User: The target is the copper chaperone PCu(A)C from Rhodobacterales.

Target sequence: MKQFFLALLGAIALSGAAHAHSVKKNTLEIIHPHINEPFAGAKSAAAYMAISNEGATADRLIAIETTAAKKTTLHTTDHGSDGVARMQPVAGIEIPPGETVNLEPGGLHVMLMGLTAPLKEGDMVSATFHFEQAGAVTVEFMVDPTDGVDHSKMGH

Starting binder: EDYVLFREGNILYLLKDGTLYRLEVDDEFFELFEDDEDDEEYLPNTAEQSFYNVLSEEYAAFAAQ

Predicted starting complex, target first:
Amino acid sequence: MKQFFLALLGAIALSGAAHAHSVKKNTLEIIHPHINEPFAGAKSAAAYMAISNEGATADRLIAIETTAAKKTTLHTTDHGSDGVARMQPVAGIEIPPGETVNLEPGGLHVMLMGLTAPLKEGDMVSATFHFEQAGAVTVEFMVDPTDGVDHSKMGH
Amino acid sequence: EDYVLFREGNILYLLKDGTLYRLEVDDEFFELFEDDEDDEEYLPNTAEQSFYNVLSEEYAAFAAQ
């Protein structure tokens, strides 16, 4: 039993993934576009990323298109003081100059609705992002591992 | 993990680990299942189960706050 291997590896492995997967267009960078692997049989998924804008003027993500889903929409989730979370579509996501906007659980996200095929860890899902200023850019979502949740019972 | 997922109007309910979570969505979330070309693929609860991944991710973010 080799116990000495535990000391170092967990802390170092975090940095590589965040930098290895990004797409640039003009002054924008789309950072770590990903989907967490949904359970087998799921017909929808959420996608997440960060979008930075190093330019001097704002841009706006207004649409995402992909053949991987019947409908793709931009959404936000708000937590109400009444204990109800509310998912609502948004017409676009503004990326102010010099800022990074995070699309993350509990906030802004992309909804892939009516998945046309199962998504498995390691898959790449191609999509076209439409920005008002930067125009169209092809982005690939990486399907990441599930967060450790046992999904065997969700599909029946 | 076991869960109960059900719908009343525009609110999806997730009961997991003894906690009841509520997610309000708009009508758009339900329209996909009426546009499906093969209605026989949609059993009872199919709409709710299709959102379980999103609900579980938002639940995890909510619980972490």
């Amino acid at each position: 039993m080799k116990q000495f291997f535990l000391a170092l590896l967990g802390a170092i492995a975090l940095s590589g993934a965040a930098h290895a997967h990004s797409v640039k267009k003009n002054t924008l960078e789309i950072i770590h576009p990903h989907i967490n692997e949904p359970f087998a049989g799921a017909k929808s998924a959420a996608a997440y990323m960060a979008i930075s804008n190093e330019g001097a003027t704002a841009d706006r993500l207004i649409a995402i298109e992909t053949t991987a889903a019947k409908k793709t929409t931009l959404h936000t989730t708000d937590h109400g003081s009444d204990g109800v979370a509310r998912m609502q579509p948004v017409a676009g996501i503004e990326i102010p100059p010099g800022e990074t906007v995070n699309l993350e659980p509990g906030g802004l996200h992309v909804m892939l609705m009516g998945l046309t095929a199962p998504l498995k860890e390691g898959d790449m899902v191609s999509a076209t992002f439409h920005f008002e200023q930067a125009g169209a850019v092809t982005v690939e979502f990486m399907v990441d591992p599930t967060d450790g949740v046992d999904h065997s019972k969700m599909g029946h | 993990e076991d869960y109960v997922l059900f719908r009343e109007g525009n609110i999806l309910y997730l009961l997991k680990d003894g906690t009841l979570y509520r997610l309000e969505v708009d009508d758009e979330f339900f329209e996909l299942f009426e546009d499906d070309e093969d209605d026989e693929e949609y059993l009872p609860n199919t709409a709710e189960q299709s959102f379980y991944n999103v609900l579980s991710e938002e639940y995890a973010a909510f619980a972490a706050q």

All structures and binding effects here are computed predictions, not measurements.

Would p.Leu32Phe, p.Thr46Val and p.Leu55Phe in the binder leave predicted binding unaffected?

Expert: No, predicted binding rises, and this design becomes the parent for further substitutions. The starting binder has no reliable placement. Now Phe32 rests against target Lys70, Lys71, Met113 and Gly114, Val46 against target Ser44, and Phe55 against target His79 and Ala85. Added nonpolar surface plausibly anchors both helices, though no single substitution can be credited.

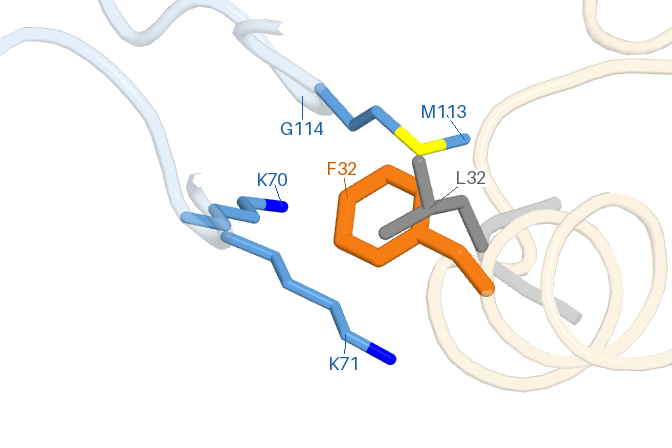
Binder p.Leu32Phe beside target Lys70, Lys71, Met113 and Gly114, with the old side chain gray, the new one orange and target residues blue. The close-ups each come from a single predicted structure, whose polar contacts are dashed; the text follows the consensus of the predictions, so the two can differ.

User: Does p.Asp36Gln reduce predicted binding?

Expert: No, it increases predicted binding and is kept. In this binder loop, Asp36 has no consistent partner, whereas Gln36 hydrogen-bonds to target Lys70, probably thanks to its longer reach. Binder Phe29 also gains contact with target Met87.

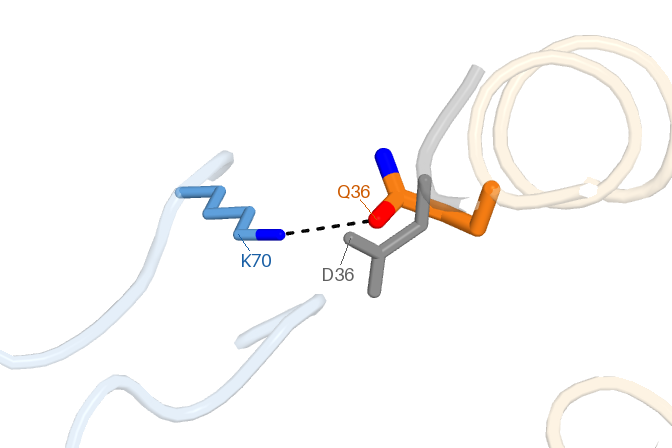
Binder p.Asp36Gln beside target Lys70.

User: Indicate whether combining p.Gln36Glu, p.Glu48Asp and p.Ala60Thr raises, lowers or preserves binding.

Expert: It lowers predicted binding, so the parent stays. There, Gln36 bonds to target Lys70, Glu48 lies against target Phe39, and Ala60 grazes target Val149. The new design cannot be placed reliably, leaving the cause unclear.

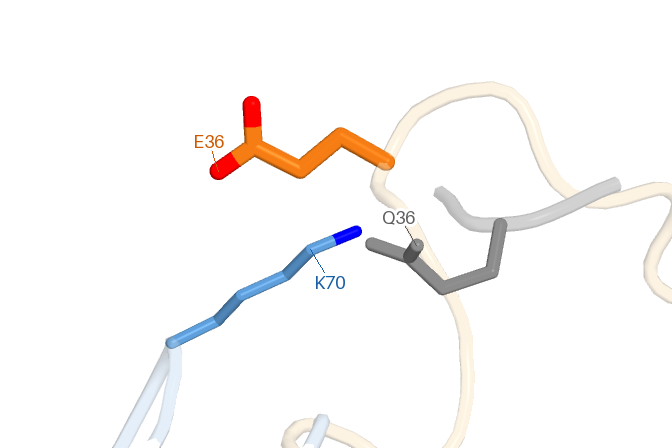
Binder p.Gln36Glu, overlaid on the parent's pose, beside target Lys70.

User: Is it true that p.Tyr42Arg with p.Val46Leu would leave binding unaffected?

Expert: No, binding is expected to drop, and neither is kept. The parent's Tyr42 touches target Lys43 and hydrogen-bonds to the target's Gly114 backbone, while Val46 meets target Lys43 and Ser44. No dependable complex emerges afterward. Arginine may repel the lysine, or leucine may crowd its site.

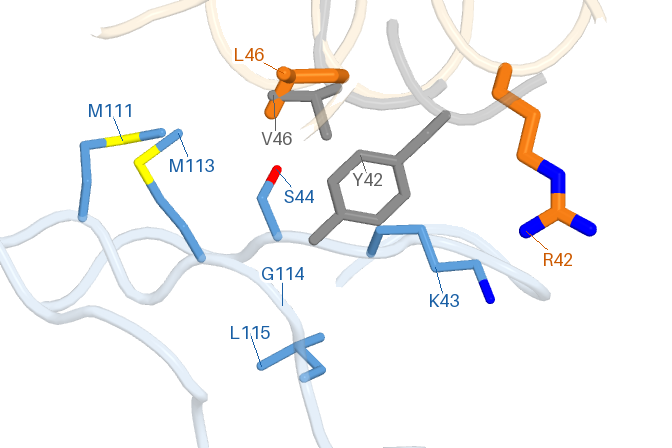
Binder p.Tyr42Arg and p.Val46Leu near target Lys43, Ser44 and Gly114.

User: Do p.Leu23Ala, p.Glu24Lys and p.Ala63Pro reduce binding?

Expert: Yes, predicted binding falls sharply, and the parent stands. Its Leu23 touches target Ala85, while Glu24 pairs backbones with target Ala85 and Met87 and forms a salt bridge with target Arg86. The new design has no clear docking position. Lysine could repel Arg86, alanine removes nonpolar bulk, and proline may disturb the binder's last helix, where Ala63 has no regular target contact.

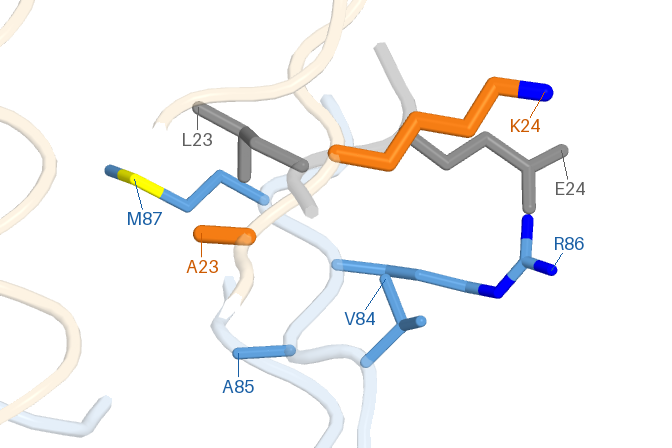
Binder p.Glu24Lys and p.Leu23Ala beside target Val84, Ala85, Arg86 and Met87.

User: Does p.Val25Ala with p.Tyr52Arg raise, lower or preserve binding?

Expert: It raises predicted binding, and both carry forward. Ala25 only brushes target Met87, which valine packs against. Tyr52 touches target Phe39, Thr146, His151 and Met154, while Arg52 retains just Phe39. Binder Glu28 also loses packing against target Lys71. These thinner contacts do not explain the gain.

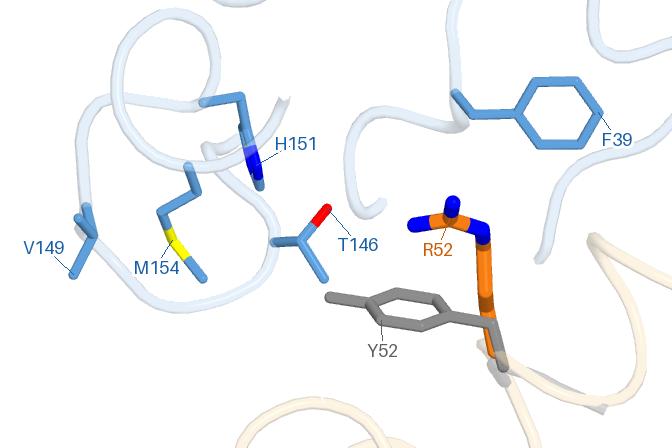
Binder p.Tyr52Arg near target Phe39, Thr146, His151 and Met154.

User: Would p.Gln36Glu and p.Asn45Asp leave binding unaffected?

Expert: No, modelled binding drops steeply, so both are discarded. Glu36 turns the hydrogen bond with target Lys70 into a salt bridge. Asp45 gains bonds to target Ser44 but loses asparagine's contacts with target Phe39 and the Gly41 backbone. Despite new contacts elsewhere, binder Phe29, Phe32 and Phe33 all lose some packing. Asparagine's ability to donate hydrogen bonds may matter, since aspartate's side chain only accepts them.

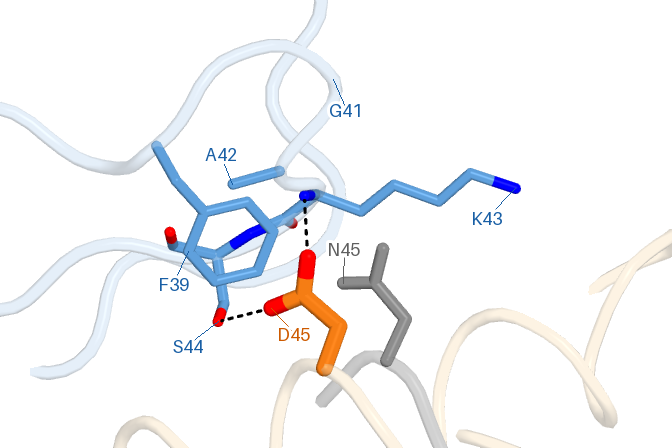
Binder p.Asn45Asp beside target Phe39, Gly41, Lys43 and Ser44.

User: Does p.Glu24Arg with p.Gln36Met reduce binding?

Expert: Yes, it greatly reduces predicted binding, and the parent remains. No convincing arrangement is found. Arg24 would put a positive charge where glutamate pairs with target Arg86, and Met36 is poorly suited to replace glutamine's hydrogen bond with target Lys70.

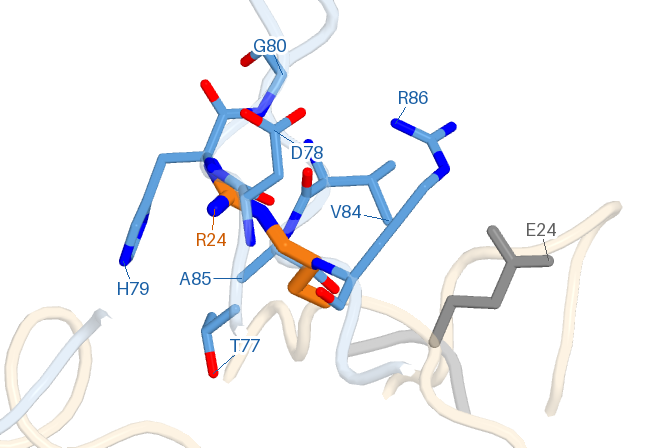
Binder p.Glu24Arg, overlaid on the parent's pose, near target Ala85 and Arg86.

User: Indicate whether p.Arg22Phe, p.Glu24Trp and p.Asn45Ile raise, lower or preserve binding.

Expert: They lower predicted binding severely and are dropped. The parent's Arg22 and Glu24 run along the target strand from Val84 to Met87, and Asn45 bonds to the backbone of target Gly41 and Lys43. The hydrophobic replacements yield no trustworthy complex, perhaps because they cannot supply the salt bridge to target Arg86 or asparagine's hydrogen bonds.

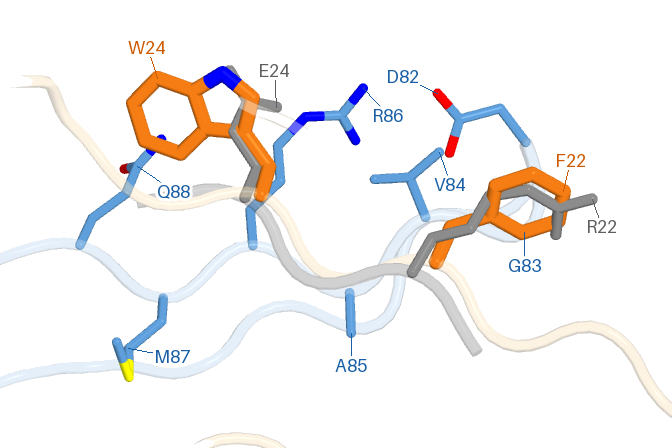
Binder p.Glu24Trp and p.Arg22Phe beside target Val84, Ala85, Arg86 and Met87.

User: Is binding unaffected by p.Glu28Tyr, p.Phe29Met and p.Tyr42Asp?

Expert: No, computed binding is much weaker, so the parent holds. Tyr28 trades the salt bridge with target Lys71 for a hydrogen bond and packing. Met29 still touches target Met87 and Met111, and Asp42 adds a salt bridge to its neighbor, target Lys43. Losing the charge at 28 or the rings at 29 and 42 may outweigh those additions.

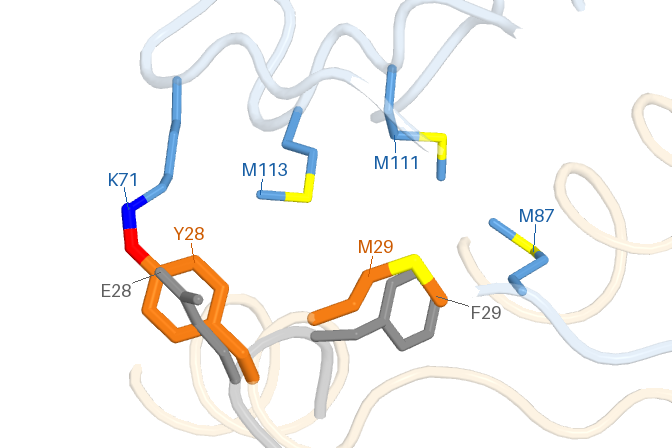
Binder p.Phe29Met and p.Glu28Tyr beside target Lys71, Met87, Met111 and Met113.

User: Do p.Arg22Asp, p.Phe32Trp and p.Gln36Glu reduce binding?

Expert: Yes, predicted binding drops heavily, and none is retained. The binder's placement becomes uncertain. Tryptophan may be too large for phenylalanine's site beside target Met113 and Gly114, aspartate offers target Val84 less surface than arginine, and the partner of target Lys70 changes too.

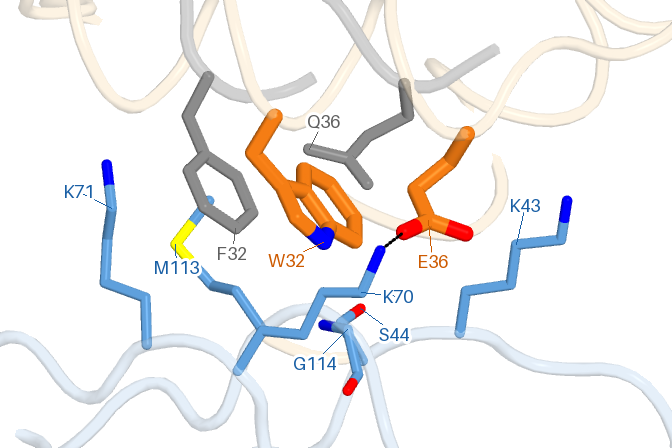
Binder p.Phe32Trp and p.Gln36Glu near target Lys70, Lys71, Met113 and Gly114.

User: Does p.Asp26Val with p.Phe32Tyr raise, lower or preserve binding?

Expert: It lowers expected binding substantially, leaving the parent in place. Val26 touches target Pro89 as aspartate does. Tyr32 keeps target Lys71 and Met113 but loses Lys70 and Gly114. The binder shifts, and its Gln36 bond to target Lys70 disappears. The added hydroxyl may fit poorly, though valine could contribute.

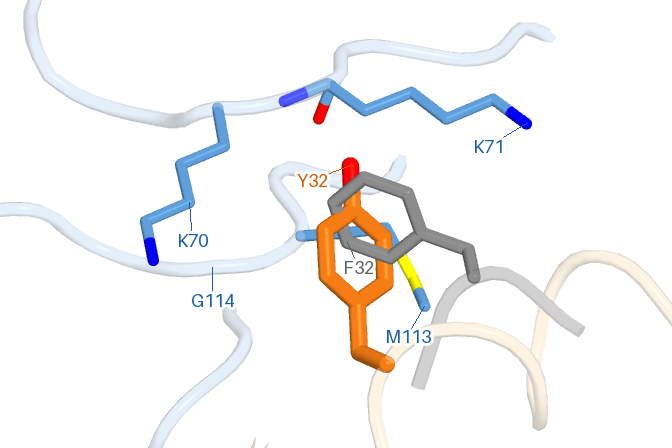
Binder p.Phe32Tyr beside target Lys70, Lys71, Met113 and Gly114.

User: Is it true that p.Phe33Ile and p.Asn53Glu would leave binding unaffected?

Expert: No, predicted binding rises, making this the parent. Ile33 preserves the contact with target Met113. Glu53 stays against target Ala46 and adds a hydrogen bond to target Tyr48, whose hydroxyl suits a carboxylate. Binder Asp26 also bonds to target His75, and Phe29 reaches target Met113, so the benefit may be shared.

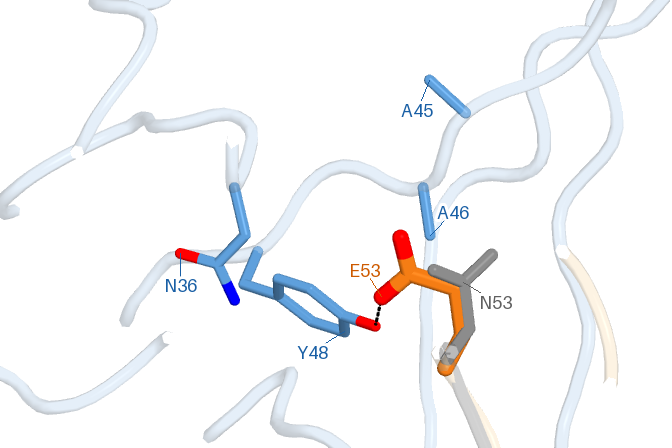
Binder p.Asn53Glu near target Ala46 and Tyr48.

User: Do p.Leu23Ser, p.Glu48Leu and p.Val54Leu reduce binding?

Expert: Yes, modelled binding is far weaker, and all are set aside. Ser23 exchanges leucine's packing against target Ala85 and Met87 for a bond to the Ala85 backbone. Leu48 still meets target Phe39, and Leu54 adds target Ala85 to Thr77 and Met87. Binder Phe29 loses target Met87 and Met111, and Asp26 loses target His75, suggesting a disturbed fit around the methionines.

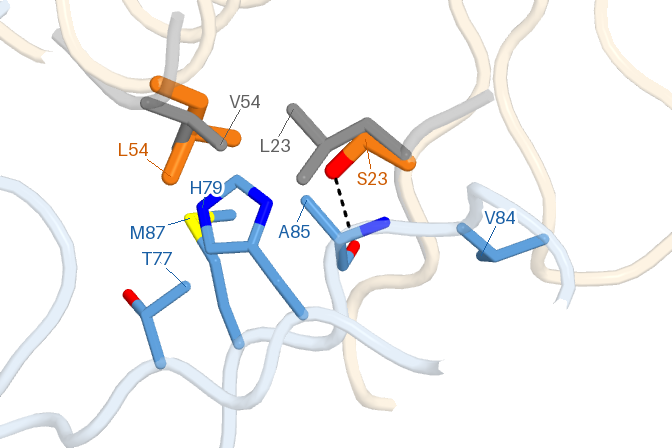
Binder p.Val54Leu and p.Leu23Ser near target Thr77, Ala85 and Met87.

User: Indicate whether p.Glu8Arg, p.Glu48Arg and p.Glu57Ile raise, lower or preserve binding.

Expert: They raise predicted binding and are kept. Arg48 lies against target Phe39 as glutamate does, while binder Arg52 loses that contact. Binder positions 8 and 57 have no persistent target partner before or after. The contacts do not explain the improvement, though reducing the binder's considerable negative charge might help.

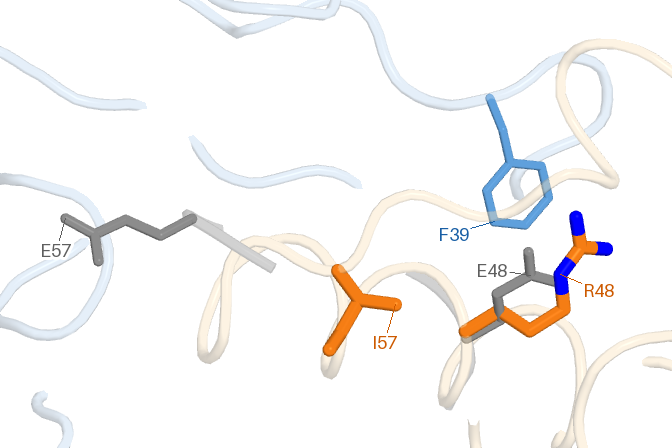
Binder p.Glu48Arg and p.Glu57Ile, shown with target Phe39.

User: Would p.Glu31Asp, p.Gln49Arg and p.Arg52Tyr leave binding unaffected?

Expert: No, predicted binding falls greatly, so the parent continues. Its Gln49 touches target Pro38 and Phe39 and bonds to the latter's backbone. Arg52 bonds to the target's Glu37 backbone and touches Thr146, while binder Glu31 has no stable partner. The new design docks unreliably. Since earlier parents tolerate Tyr52, losing Gln49 is a plausible but unisolated cause.

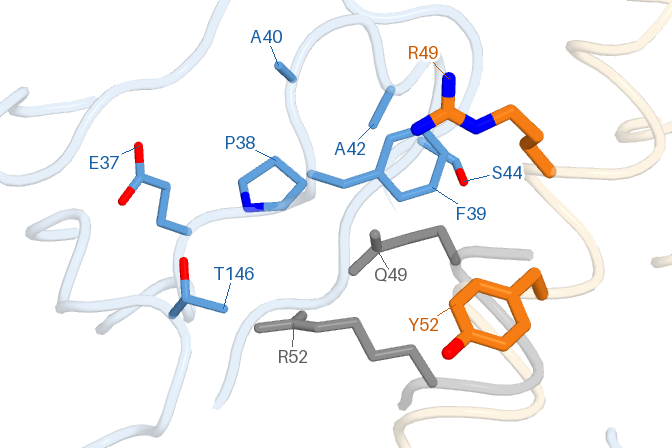
Binder p.Gln49Arg and p.Arg52Tyr, overlaid on the parent's pose, near target Glu37, Pro38, Phe39 and Thr146.

User: Do p.Phe32Leu, p.Val46Thr and p.Arg52Tyr reduce binding?

Expert: Yes, they sharply reduce predicted binding and are not adopted. All restore starting residues, and the binder again lacks a credible placement. Leucine may cover target Lys70, Lys71, Met113 and Gly114 less well than phenylalanine. Threonine adds polarity beside target Ser44, and tyrosine may forfeit the bond to target Glu37.

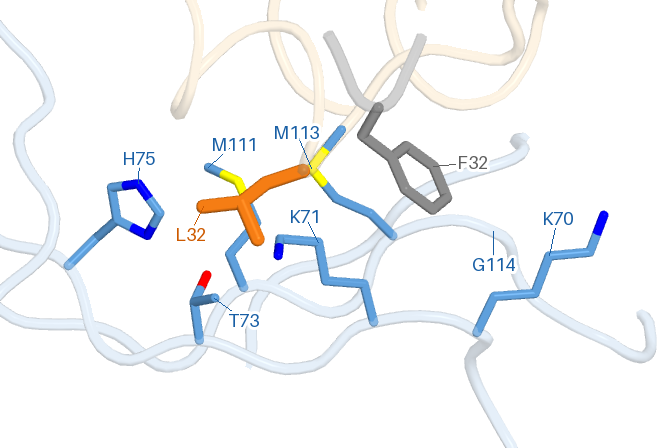
Binder p.Phe32Leu, overlaid on the parent's pose, near target Lys70, Lys71, Met113 and Gly114.

User: Which design is best overall, and what does this target want from a binder?

Expert: The current parent is best, with a confidently modelled interface and far better predicted binding than the start. It carries p.Glu8Arg, p.Val25Ala, p.Leu32Phe, p.Phe33Ile, p.Asp36Gln, p.Thr46Val, p.Glu48Arg, p.Tyr52Arg, p.Asn53Glu, p.Leu55Phe and p.Glu57Ile.

Its sequence: EDYVLFRRGNILYLLKDGTLYRLEADDEFFEFIEDQEDDEEYLPNVARQSFREVFSIEYAAFAAQ

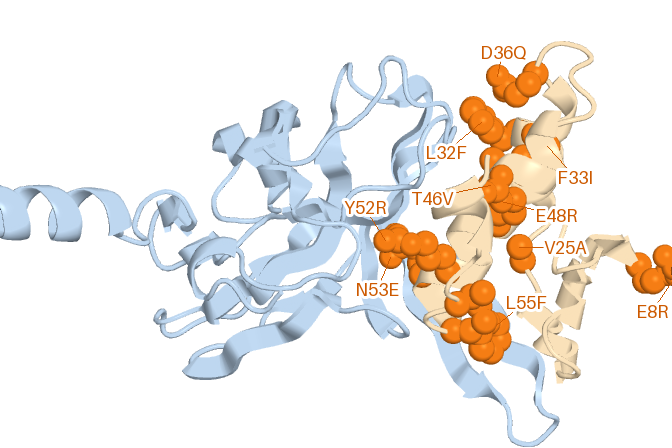
The whole final complex, with the target pale blue, the binder pale orange and side chains that differ from the start as orange spheres.

The predictions favor a binder strand at positions 22 to 24 that pairs with the target backbone at Ala85 and Met87, with nonpolar Leu23 and with acidic Glu24 facing target Arg86. They also favor hydrophobic cover: Phe29, Phe32 and Ile33 over the target's Met87, Met111 and Met113 patch, Val46 at target Ser44, and Val54 and Phe55 near target Thr77 and His79.

Around that core, the preferred binder offers amides: Gln36 for target Lys70, and Asn45 and Gln49 for the target's loop backbone from Phe39 to Lys43. Its charged Glu28, Arg52 and Glu53 meet target Lys71, the Glu37 backbone and Tyr48, respectively.

The predictions disfavor binders with a positive charge at 24, a small residue at 23, or the tested replacements for Phe32, Gln36 and Asn45, even when a new salt bridge appears. Most of these preferences are inferred from combined substitutions, since only p.Asp36Gln is assessed alone.